# Changing a minibinder against an Actinomycetota ferritin-like domain-containing protein

Target, a ferritin-like domain-containing protein from Actinomycetota: MASRRHLYDIFNQFLRLARTAKLQYEQHLTDIDHEPAQSILANIINEENQHIQWLVTGIEDAGGIPAADHYDTVNPEVFEHMMRANYDLESQIVSEYELHLEEIWDPQLRALAEVILKQARSHKEEFRGLLEDFGTDELMDETG

Starting binder: QSLDFSDSDDDDDIELLKDFGLFAVEALKEQGIEGVDELEEDIDQIDFEGMTENEIFEKMMEAIREFRNR

Predicted starting complex, target first:
């Protein structure tokens, strides 16, 4: 059974990733001019805000101290590279949750992790869809 | 919004919070905890009307905590 401090460390890793995602997607949202992508990013940003609040609450309820920091964001100038960076970040988030899921013994924290993982998988698919629709593997044939 | 959809964002959030409750029930069952059906019923009886997502989440957390203290 993982120690309670180990659970705090795991969930603070999740929290840092959520803070990173929120900031990265906010920066991209201000820079893009594609209305469908703007709507998708705005919705994902709202969900990341919810994740941050839930993770803070879950960590505090478990007796931990929520981390306030985040990792570096990735902010390329080209739309397709932005969506690739976002896909990669969600892929990293999914991988981190999957790596630790089996060791989260606390039922409330386990349920929280499973819910966020479900949404991270959905975010990953939304970014993949944007890459296929707006900046496909041809990426508009070198953006057209 | 006049349609339930934006309600469609609200519906997605409600569905997510129902999943939260389901995952907690499943985690307790995996541990062999008895009486989890009572928790599931308590969660099913939560009235979401007028609540924000964070209020619903906190209510779910409270229900689970109270069950664990029984």
């Amino acid at each position: 059974m993982a120690s309670r401090r180990h659970l705090y460390d795991i969930f603070n890793q999740f929290l840092r990733l959520a803070r990173t995602a929120k900031l990265q997607y906010e920066q991209h949202l201000t820079d893009i001019d594609h209305e469908p992508a703007q709507s998708i990013l705005a919705n994902i940003i709202n969900e990341e805000n919810q994740h941050i609040q839930w993770l803070v609450t879950g960590i505090e309820d478990a007796g931990g101290i929520p981390a306030a920091d985040h990792y570096d964001t990735v902010n390329p100038e080209v739309f397709e590279h932005m969506m690739r960076a976002n896909y990669d970040l969600e892929s990293q988030i999914v991988s981190e949750y999957e790596l630790h899921l089996e060791e989260i013994w606390d039922p409330q924290l386990r349920a929280l992790a499973e819910v966020i993982l479900k949404q991270a998988r959905s975010h990953k698919e939304e970014f993949r869809g944007l890459l296929e629709d707006f900046g496909t593997d041809e990426l508009m044939d070198e953006t057209g | 919004q006049s349609l339930d959809f934006s309600d469609s964002d609200d519906d997605d959030d409600i569905e997510l919070l129902k999943d939260f409750g389901l995952f907690a029930v499943e985690a307790l069952k995996e541990q062999g905890i008895e009486g989890v059906d009572e928790l599931e019923e308590d969660i099913d009886q939560i009235d979401f009307e007028g609540m924000t997502e964070n209020e619903i989440f906190e209510k779910m957390m409270e229900a689970i905590r109270e069950f664990r203290n029984r």

Every structure here, and every gain, loss or tie in binding, is computed rather than measured.

## p.Asn54Tyr

Problem: If p.Asn54Tyr were the only difference from the template (the best design so far, initially the starting binder), would predicted binding remain the same?

Solution: Yes, about the same, so the template stays. In the binder's third helix, Asn54 hydrogen-bonds to target Gln53 and Trp54. Tyrosine still rests against Gln53 but hydrogen-bonds to target Thr57 instead, apparently an even trade.

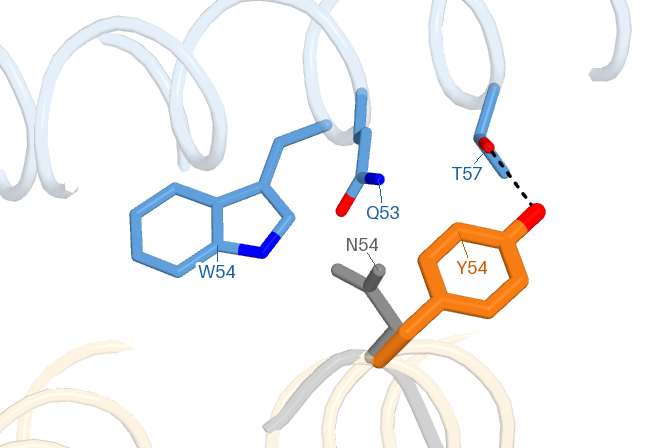
The p.Asn54Tyr change beside target Gln53, Trp54 and Thr57, with the old side chain gray, the new one orange and target residues blue. Here and below, any dashes link polar atoms that lie close in one sampled model; some don't hold up in repeat predictions, and the text doesn't count them.

## p.Arg68Trp

Problem: Should I expect p.Arg68Trp to boost binding?

Solution: No, expect a steep decline. Near the end of the binder's third helix, Arg68 forms a salt bridge with target Asp106, lies against Pro107 and hydrogen-bonds to Gln108. The mutant has no reliable pose, plausibly because a rigid, uncharged ring cannot replace that charge pairing.

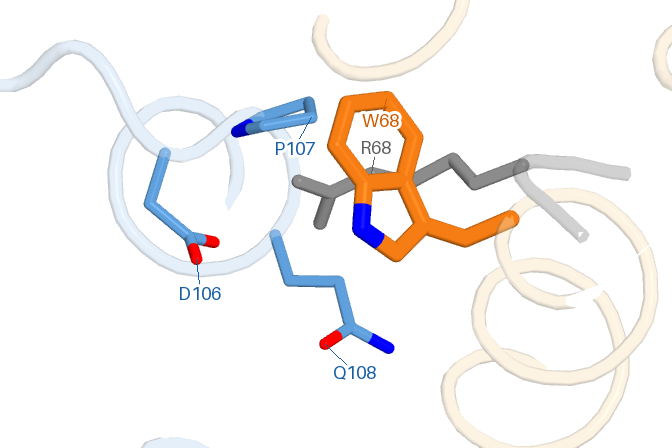
The p.Arg68Trp change with target Asp106, Pro107 and Gln108.

## p.Phe23Tyr/p.Ile64Phe/p.Arg68Glu

Problem: What verdict describes the predicted binding consequence of p.Phe23Tyr/p.Ile64Phe/p.Arg68Glu?

Solution: Decline, and a large one. The template's Phe23, in the first helix, covers target Ala111, Glu114 and Val115, while its Ile64, in the third, meets target Gln108. Both grow, and Glu68 would bring a negative charge to target Asp106. Repulsion is a reasonable suspect, but the pose is uncertain and the changes cannot be separated.

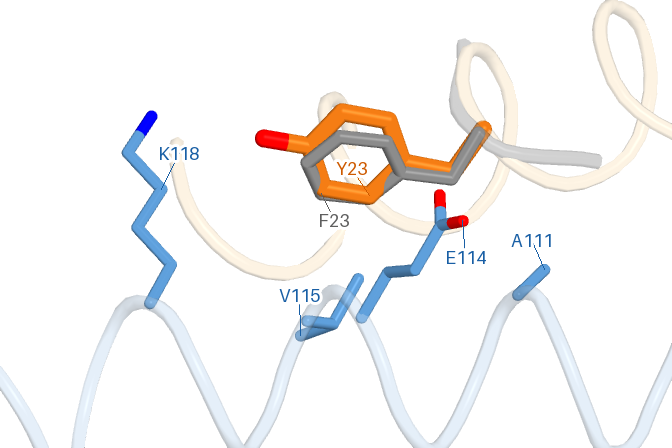
The p.Phe23Tyr change with target Ala111, Glu114, Val115 and Lys118.

## p.Leu28Glu

Problem: Had the binder carried p.Leu28Glu, would it be predicted to hold the target more firmly?

Solution: No, far less firmly. Leu28, in the binder's first helix, sits against target Pro107, and with glutamate the complex cannot be modelled with confidence. Proline's nonpolar ring offers a carboxylate no partner, suggesting that this position needs a hydrophobic side chain.

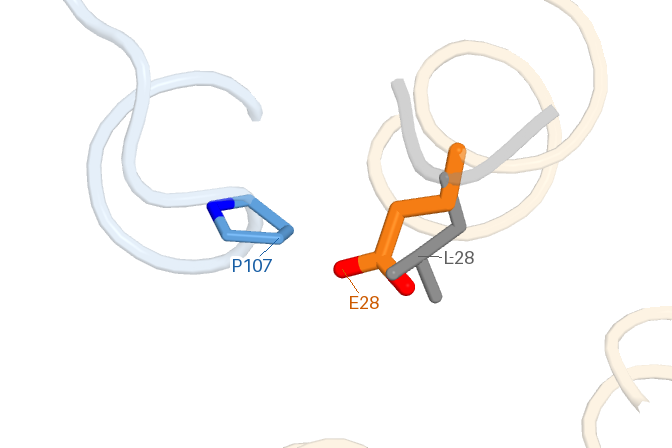
The p.Leu28Glu mutant laid onto the template's pose, with target Pro107.

## p.Glu30Ile/p.Phe57His/p.Ile64Val

Problem: If only p.Glu30Ile/p.Phe57His/p.Ile64Val distinguished a mutant from the template, would predicted binding hold steady?

Solution: No, it would fall sharply. Binder Glu30 only grazes target Arg110, whereas Phe57, in the binder's third helix, nestles against target Trp54, Thr57 and Leu112. Histidine is more polar, and Val64 has less reach toward target Gln108. Weaker packing could explain the loss, though no dependable pose emerges and no single change can be blamed.

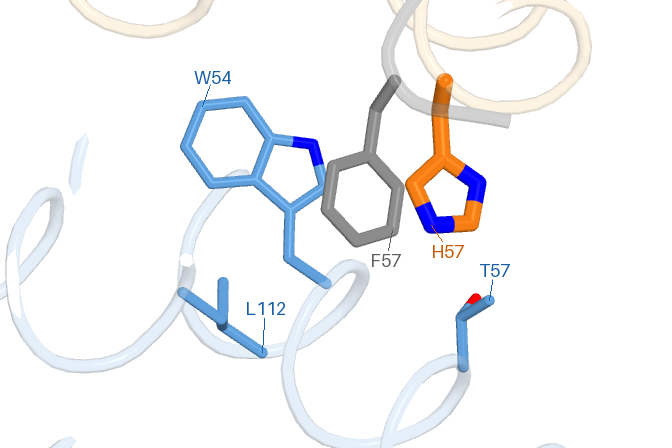
The p.Phe57His change laid onto the template's pose, with target Trp54, Thr57 and Leu112.

## p.Asp19Ser

Problem: Should I expect stronger binding from p.Asp19Ser?

Solution: No, expect a large drop. Asp19, in the binder's first helix, makes a salt bridge with target Lys118. Serine is short and neutral, and the mutant's placement becomes uncertain. Since nothing else changes, the charge pair appears important.

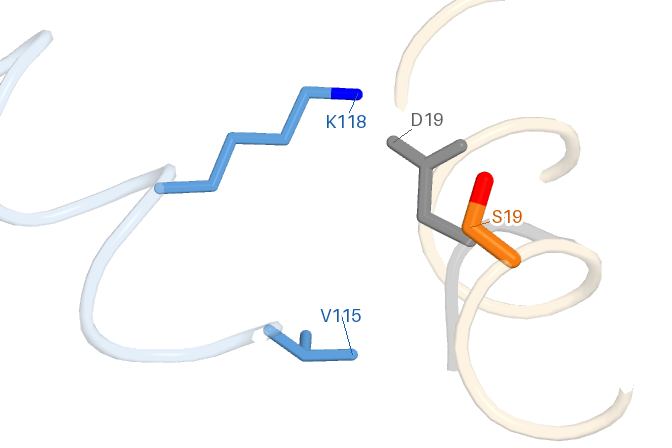
The p.Asp19Ser change with target Val115 and Lys118.

## p.Arg65Trp

Problem: What is the predicted effect of p.Arg65Trp on binding?

Solution: Decline. Arg65, in the binder's third helix, pairs with the negative charge of target Asp61. Tryptophan cannot form that salt bridge, which probably accounts for the loss, although the model is too unsure to show where the ring goes.

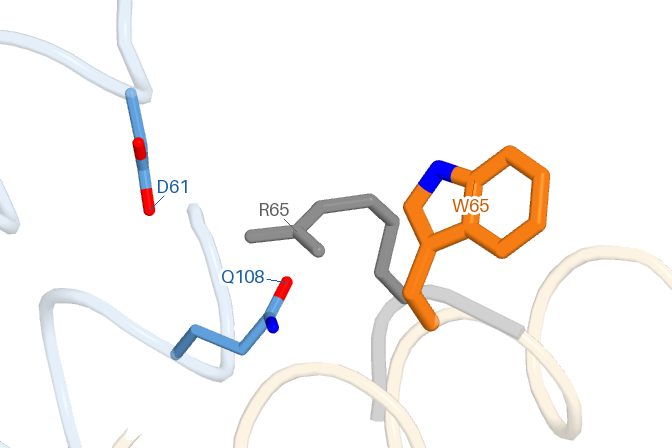
The p.Arg65Trp change with target Asp61 and Gln108.

## p.Phe23Val/p.Arg68Lys

Problem: With p.Phe23Val/p.Arg68Lys, would the binder be expected to grip more firmly?

Solution: No, less firmly. Binder Val23 offers less surface to target Ala111, Glu114 and Val115. Binder Lys68 keeps its charge but lacks arginine's broad guanidinium group, which can engage target Asp106 and Gln108 together. Either could matter, and there is no trustworthy pose to consult.

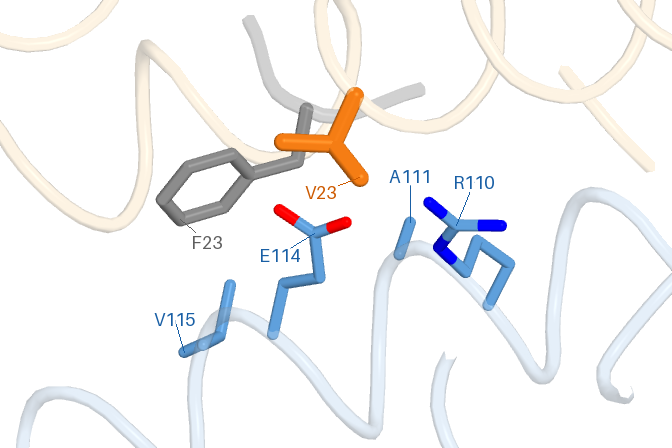
The p.Phe23Val change with target Arg110, Ala111, Glu114 and Val115.

## p.Asp13Gln/p.Leu28Phe

Problem: If p.Asp13Gln/p.Leu28Phe were the only difference from the template, would predicted binding remain the same?

Solution: No, it would increase, and this mutant becomes the template. Binder Asp13, in the first helix, skims target Gln50; glutamine also brushes Glu47, Trp54 and Gln119. Binder Phe28 keeps leucine's contact with target Pro107, which binder Gln31 now joins. Aromatic rings pack well on proline, but neither change is tested alone. The gain comes despite lost hydrogen bonds from binder Asn54 to target Trp54 and from binder Met61's backbone to target Gln108, and despite binder Arg68 leaving Pro107.

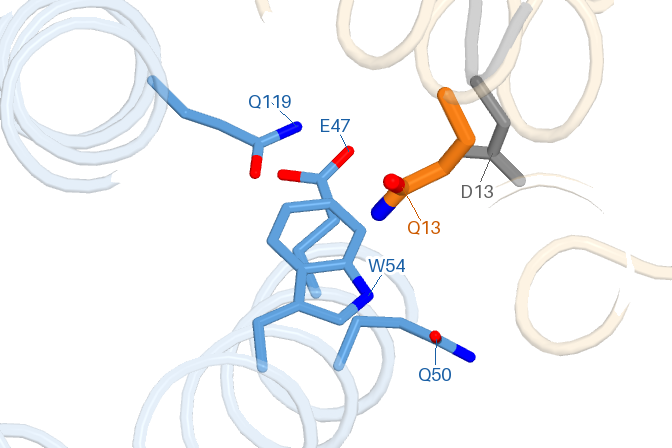
The p.Asp13Gln change with target Glu47, Gln50, Trp54 and Gln119.

## p.Ile64Val/p.Arg65Ile

Problem: Should I expect p.Ile64Val/p.Arg65Ile to strengthen binding?

Solution: No, expect a severe decline. Binder position 64 shrinks beside target Gln108, and position 65 loses the charge that pairs with target Asp61. The pose is unreliable. The result fits the earlier loss on replacing Arg65, though valine may contribute.

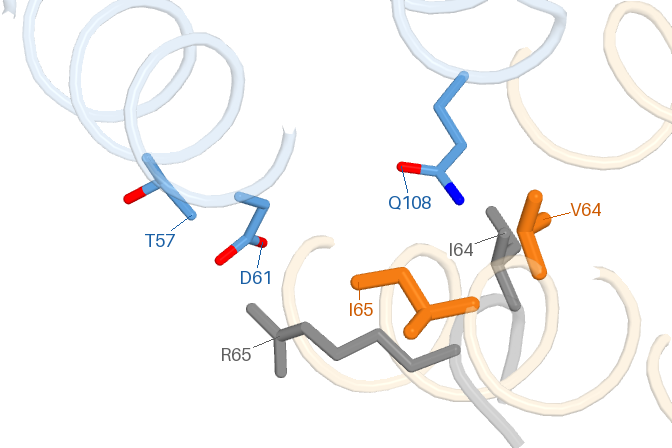
The p.Ile64Val/p.Arg65Ile changes with target Thr57, Asp61 and Gln108.

## p.Phe23Ile

Problem: Which verdict sums up the predicted binding effect of p.Phe23Ile?

Solution: None, or close to it, so the template keeps Phe23. Isoleucine retains the packing against target Ala111 and Glu114 but gives up Val115. This binder position evidently does not require an aromatic ring.

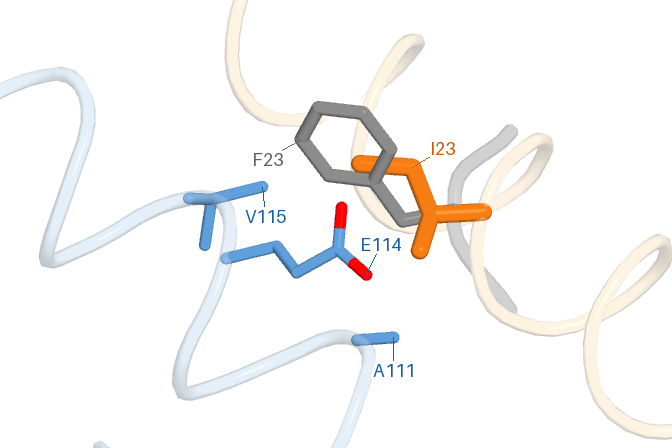
The p.Phe23Ile change with target Ala111, Glu114 and Val115.

## p.Leu16Gln/p.Phe57Leu

Problem: Had the binder carried p.Leu16Gln/p.Phe57Leu, would its predicted hold be firmer?

Solution: No, much weaker. Leu16, in the binder's first helix, fits against target Trp54, Val115 and Gln119; polar glutamine leaves Trp54 and only skims the others. Binder Leu57 keeps target Trp54 but loses Thr57. Binder Met61 picks up Thr57 and binder Asn54 regains its hydrogen bond to Trp54, yet these apparently cannot offset the thinner hydrophobic packing.

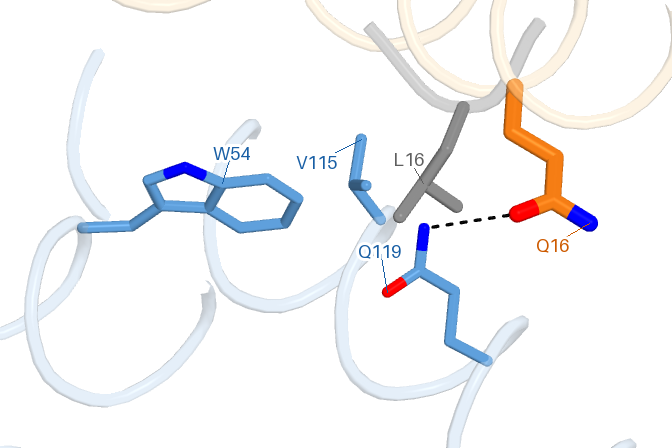
The p.Leu16Gln change with target Trp54, Val115 and Gln119.

## p.Asp9Ala

Problem: If p.Asp9Ala alone set a mutant apart from the template, would predicted binding stay level?

Solution: No, it would rise, and Ala9 is carried forward. Asp9, in a binder loop, hardly reaches target Asn43, and alanine makes no lasting contact. Elsewhere, binder Glu53 settles against target Trp54. Removing a charge from this acidic stretch may help indirectly, but the local contacts do not explain the gain.

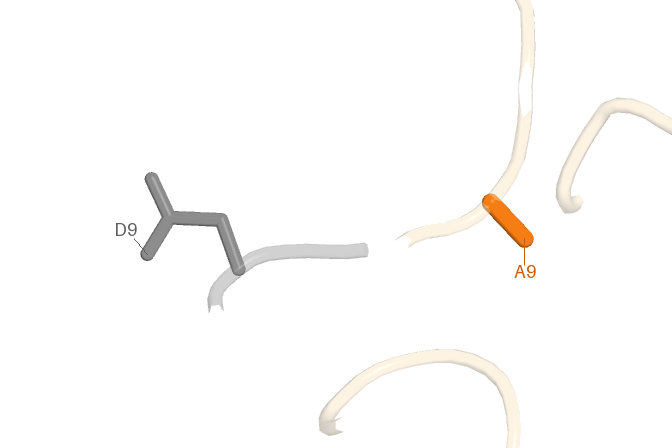
The p.Asp9Ala change, with the old binder laid onto the new pose and no target residue close enough to draw.

## p.Phe23His/p.Phe28Leu/p.Phe57Val

Problem: Should I expect a binding boost from p.Phe23His/p.Phe28Leu/p.Phe57Val?

Solution: No, expect a heavy loss. The binder gives up phenylalanines facing target Ala111, Glu114 and Val115 (position 23), Pro107 (position 28), and Trp54, Thr57 and Leu112 (position 57). The replacements are smaller or more polar, so lost hydrophobic surface is a likely cause, though no convincing pose remains.

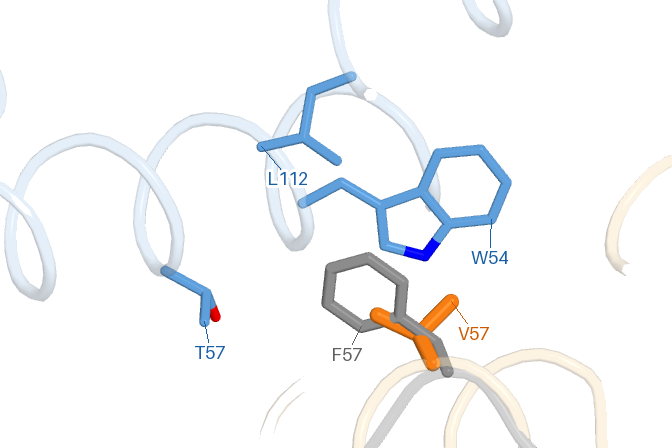
The p.Phe57Val change laid onto the template's pose, with target Trp54, Thr57 and Leu112.

## p.Gln13Asn/p.Phe57Trp

Problem: What verdict captures the predicted binding consequence of p.Gln13Asn/p.Phe57Trp?

Solution: Decline, by a wide margin. Binder Asn13 turns a glancing contact with target Gln50 into a hydrogen bond, and binder Trp57 meets target Trp54, Thr57 and Leu112 just as phenylalanine does. Binder Glu53, however, loses its packing on Trp54. The larger ring may fit awkwardly, but these contacts hardly explain so large a drop.

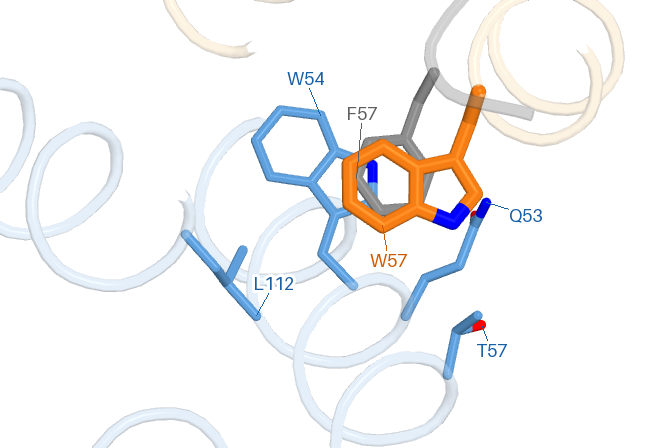
The p.Phe57Trp change with target Gln53, Trp54, Thr57 and Leu112.

## p.Leu17Met/p.Phe23Ile/p.Ala27Thr

Problem: Given p.Leu17Met/p.Phe23Ile/p.Ala27Thr, would the binder be predicted to hold on more firmly?

Solution: Yes, more firmly, and all three first-helix changes enter the template. Binder Met17 stays on target Trp54, and binder Thr27 on target Pro107. Binder Ile23 keeps target Ala111 and Glu114 while trading Val115 for Arg110. Packing is lost between binder Gln31 and target Pro107, and between binder Glu53 and target Gln50. Ile23 alone is neutral in an earlier template, so the gain may come from the other changes or from their combined fit.

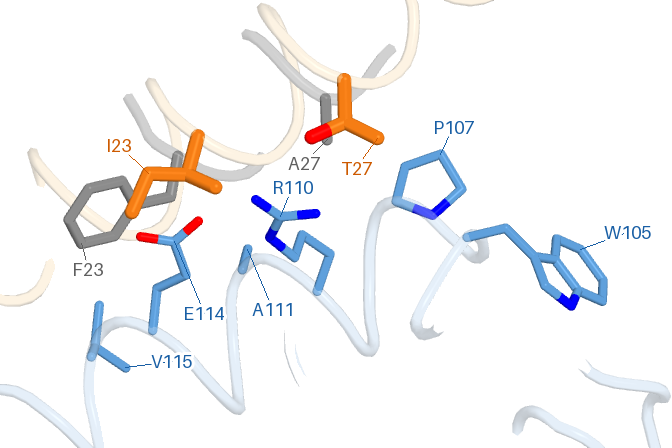
The p.Phe23Ile/p.Ala27Thr changes with target Trp105, Pro107, Arg110, Ala111, Glu114 and Val115.

## p.Phe20His/p.Phe28Met/p.Gln31Glu

Problem: If the template differed only by p.Phe20His/p.Phe28Met/p.Gln31Glu, would predicted binding remain the same?

Solution: No, it would decrease greatly. In the binder's first helix, Phe20 covers nonpolar target Ala111, Leu112 and Val115, Phe28 rests on target Pro107, and Gln31 hydrogen-bonds to the backbone of target Trp105. Histidine adds polarity, methionine removes a ring, and glutamate lacks glutamine's hydrogen-bond donor. Any could hurt, and the mutant cannot be placed reliably.

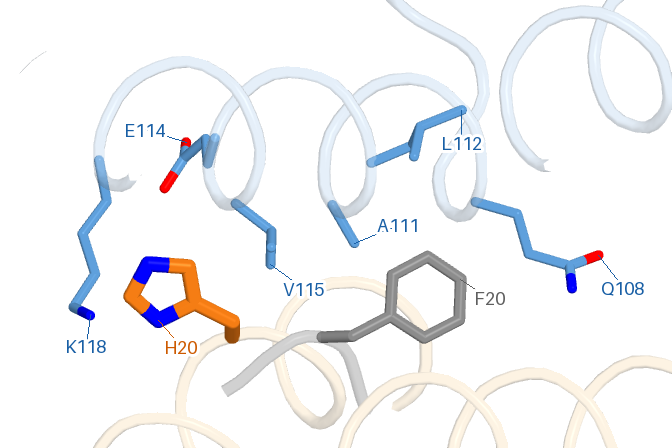
The p.Phe20His change with target Gln108, Ala111, Leu112, Glu114, Val115 and Lys118.

## p.Phe20Tyr/p.Thr27Ser/p.Phe28Leu

Problem: Should I expect p.Phe20Tyr/p.Thr27Ser/p.Phe28Leu to boost binding?

Solution: No, expect a decline. Binder Tyr20 keeps target Ala111 and Leu112 but loses Val115, while the smaller Ser27 and Leu28 still touch target Pro107. Binder Met61 gains packing on target Thr57 and Asp61 and a backbone hydrogen bond to Gln108. An added hydroxyl on a nonpolar patch, or thinner cover over the proline, may outweigh those gains.

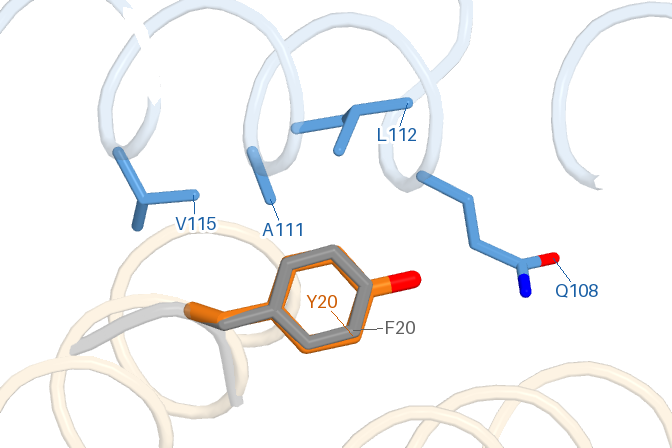
The p.Phe20Tyr change with target Gln108, Ala111, Leu112 and Val115.

## The final template

The best design carries p.Asp9Ala/p.Asp13Gln/p.Leu17Met/p.Phe23Ile/p.Ala27Thr/p.Leu28Phe. It is predicted to bind far better than the starting binder, with a confidently modelled interface.

Final sequence: QSLDFSDSADDDQIELMKDFGLIAVETFKEQGIEGVDELEEDIDQIDFEGMTENEIFEKMMEAIREFRNR

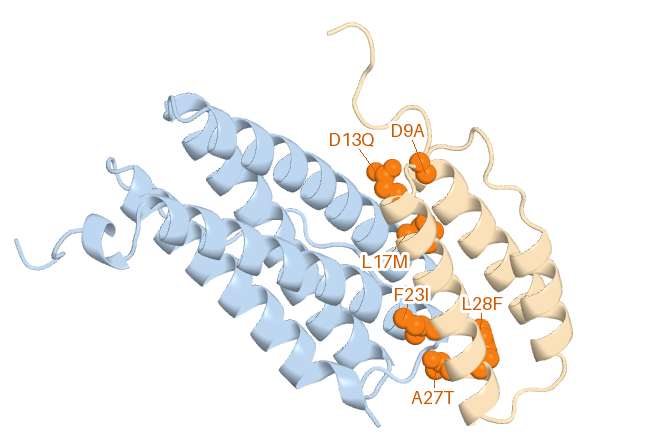
The whole final complex, with the target pale blue, the binder pale orange and side chains that differ from the start as orange spheres.

## What this target wants from a binder

The predictions favor hydrophobic packing supported by salt bridges. Binder Leu16, Met17, Phe20 and Phe57 cover the helical surface around target Trp54, Ala111, Leu112 and Val115. Position 23 accepts phenylalanine or isoleucine. Target Pro107 suits a hydrophobic residue at binder position 28, with Phe28 and Thr27 beside it in the best design, and binder Met61 and Ile64 lie against target Gln108.

The favored charge pairs are binder Asp19 with target Lys118, binder Arg65 with target Asp61, and binder Arg68 with target Asp106. Binder Gln31 adds a hydrogen bond to the target's Trp105 backbone. Binder position 54 tolerates asparagine or tyrosine, and loop position 9 does better with alanine than aspartate.

The predictions argue most directly against removing those salt bridges or placing an acid at binder position 28. They also caution against more polar residues at 16 and 20, shrinking Ile64 and replacing Phe57, although that evidence comes only from combined changes.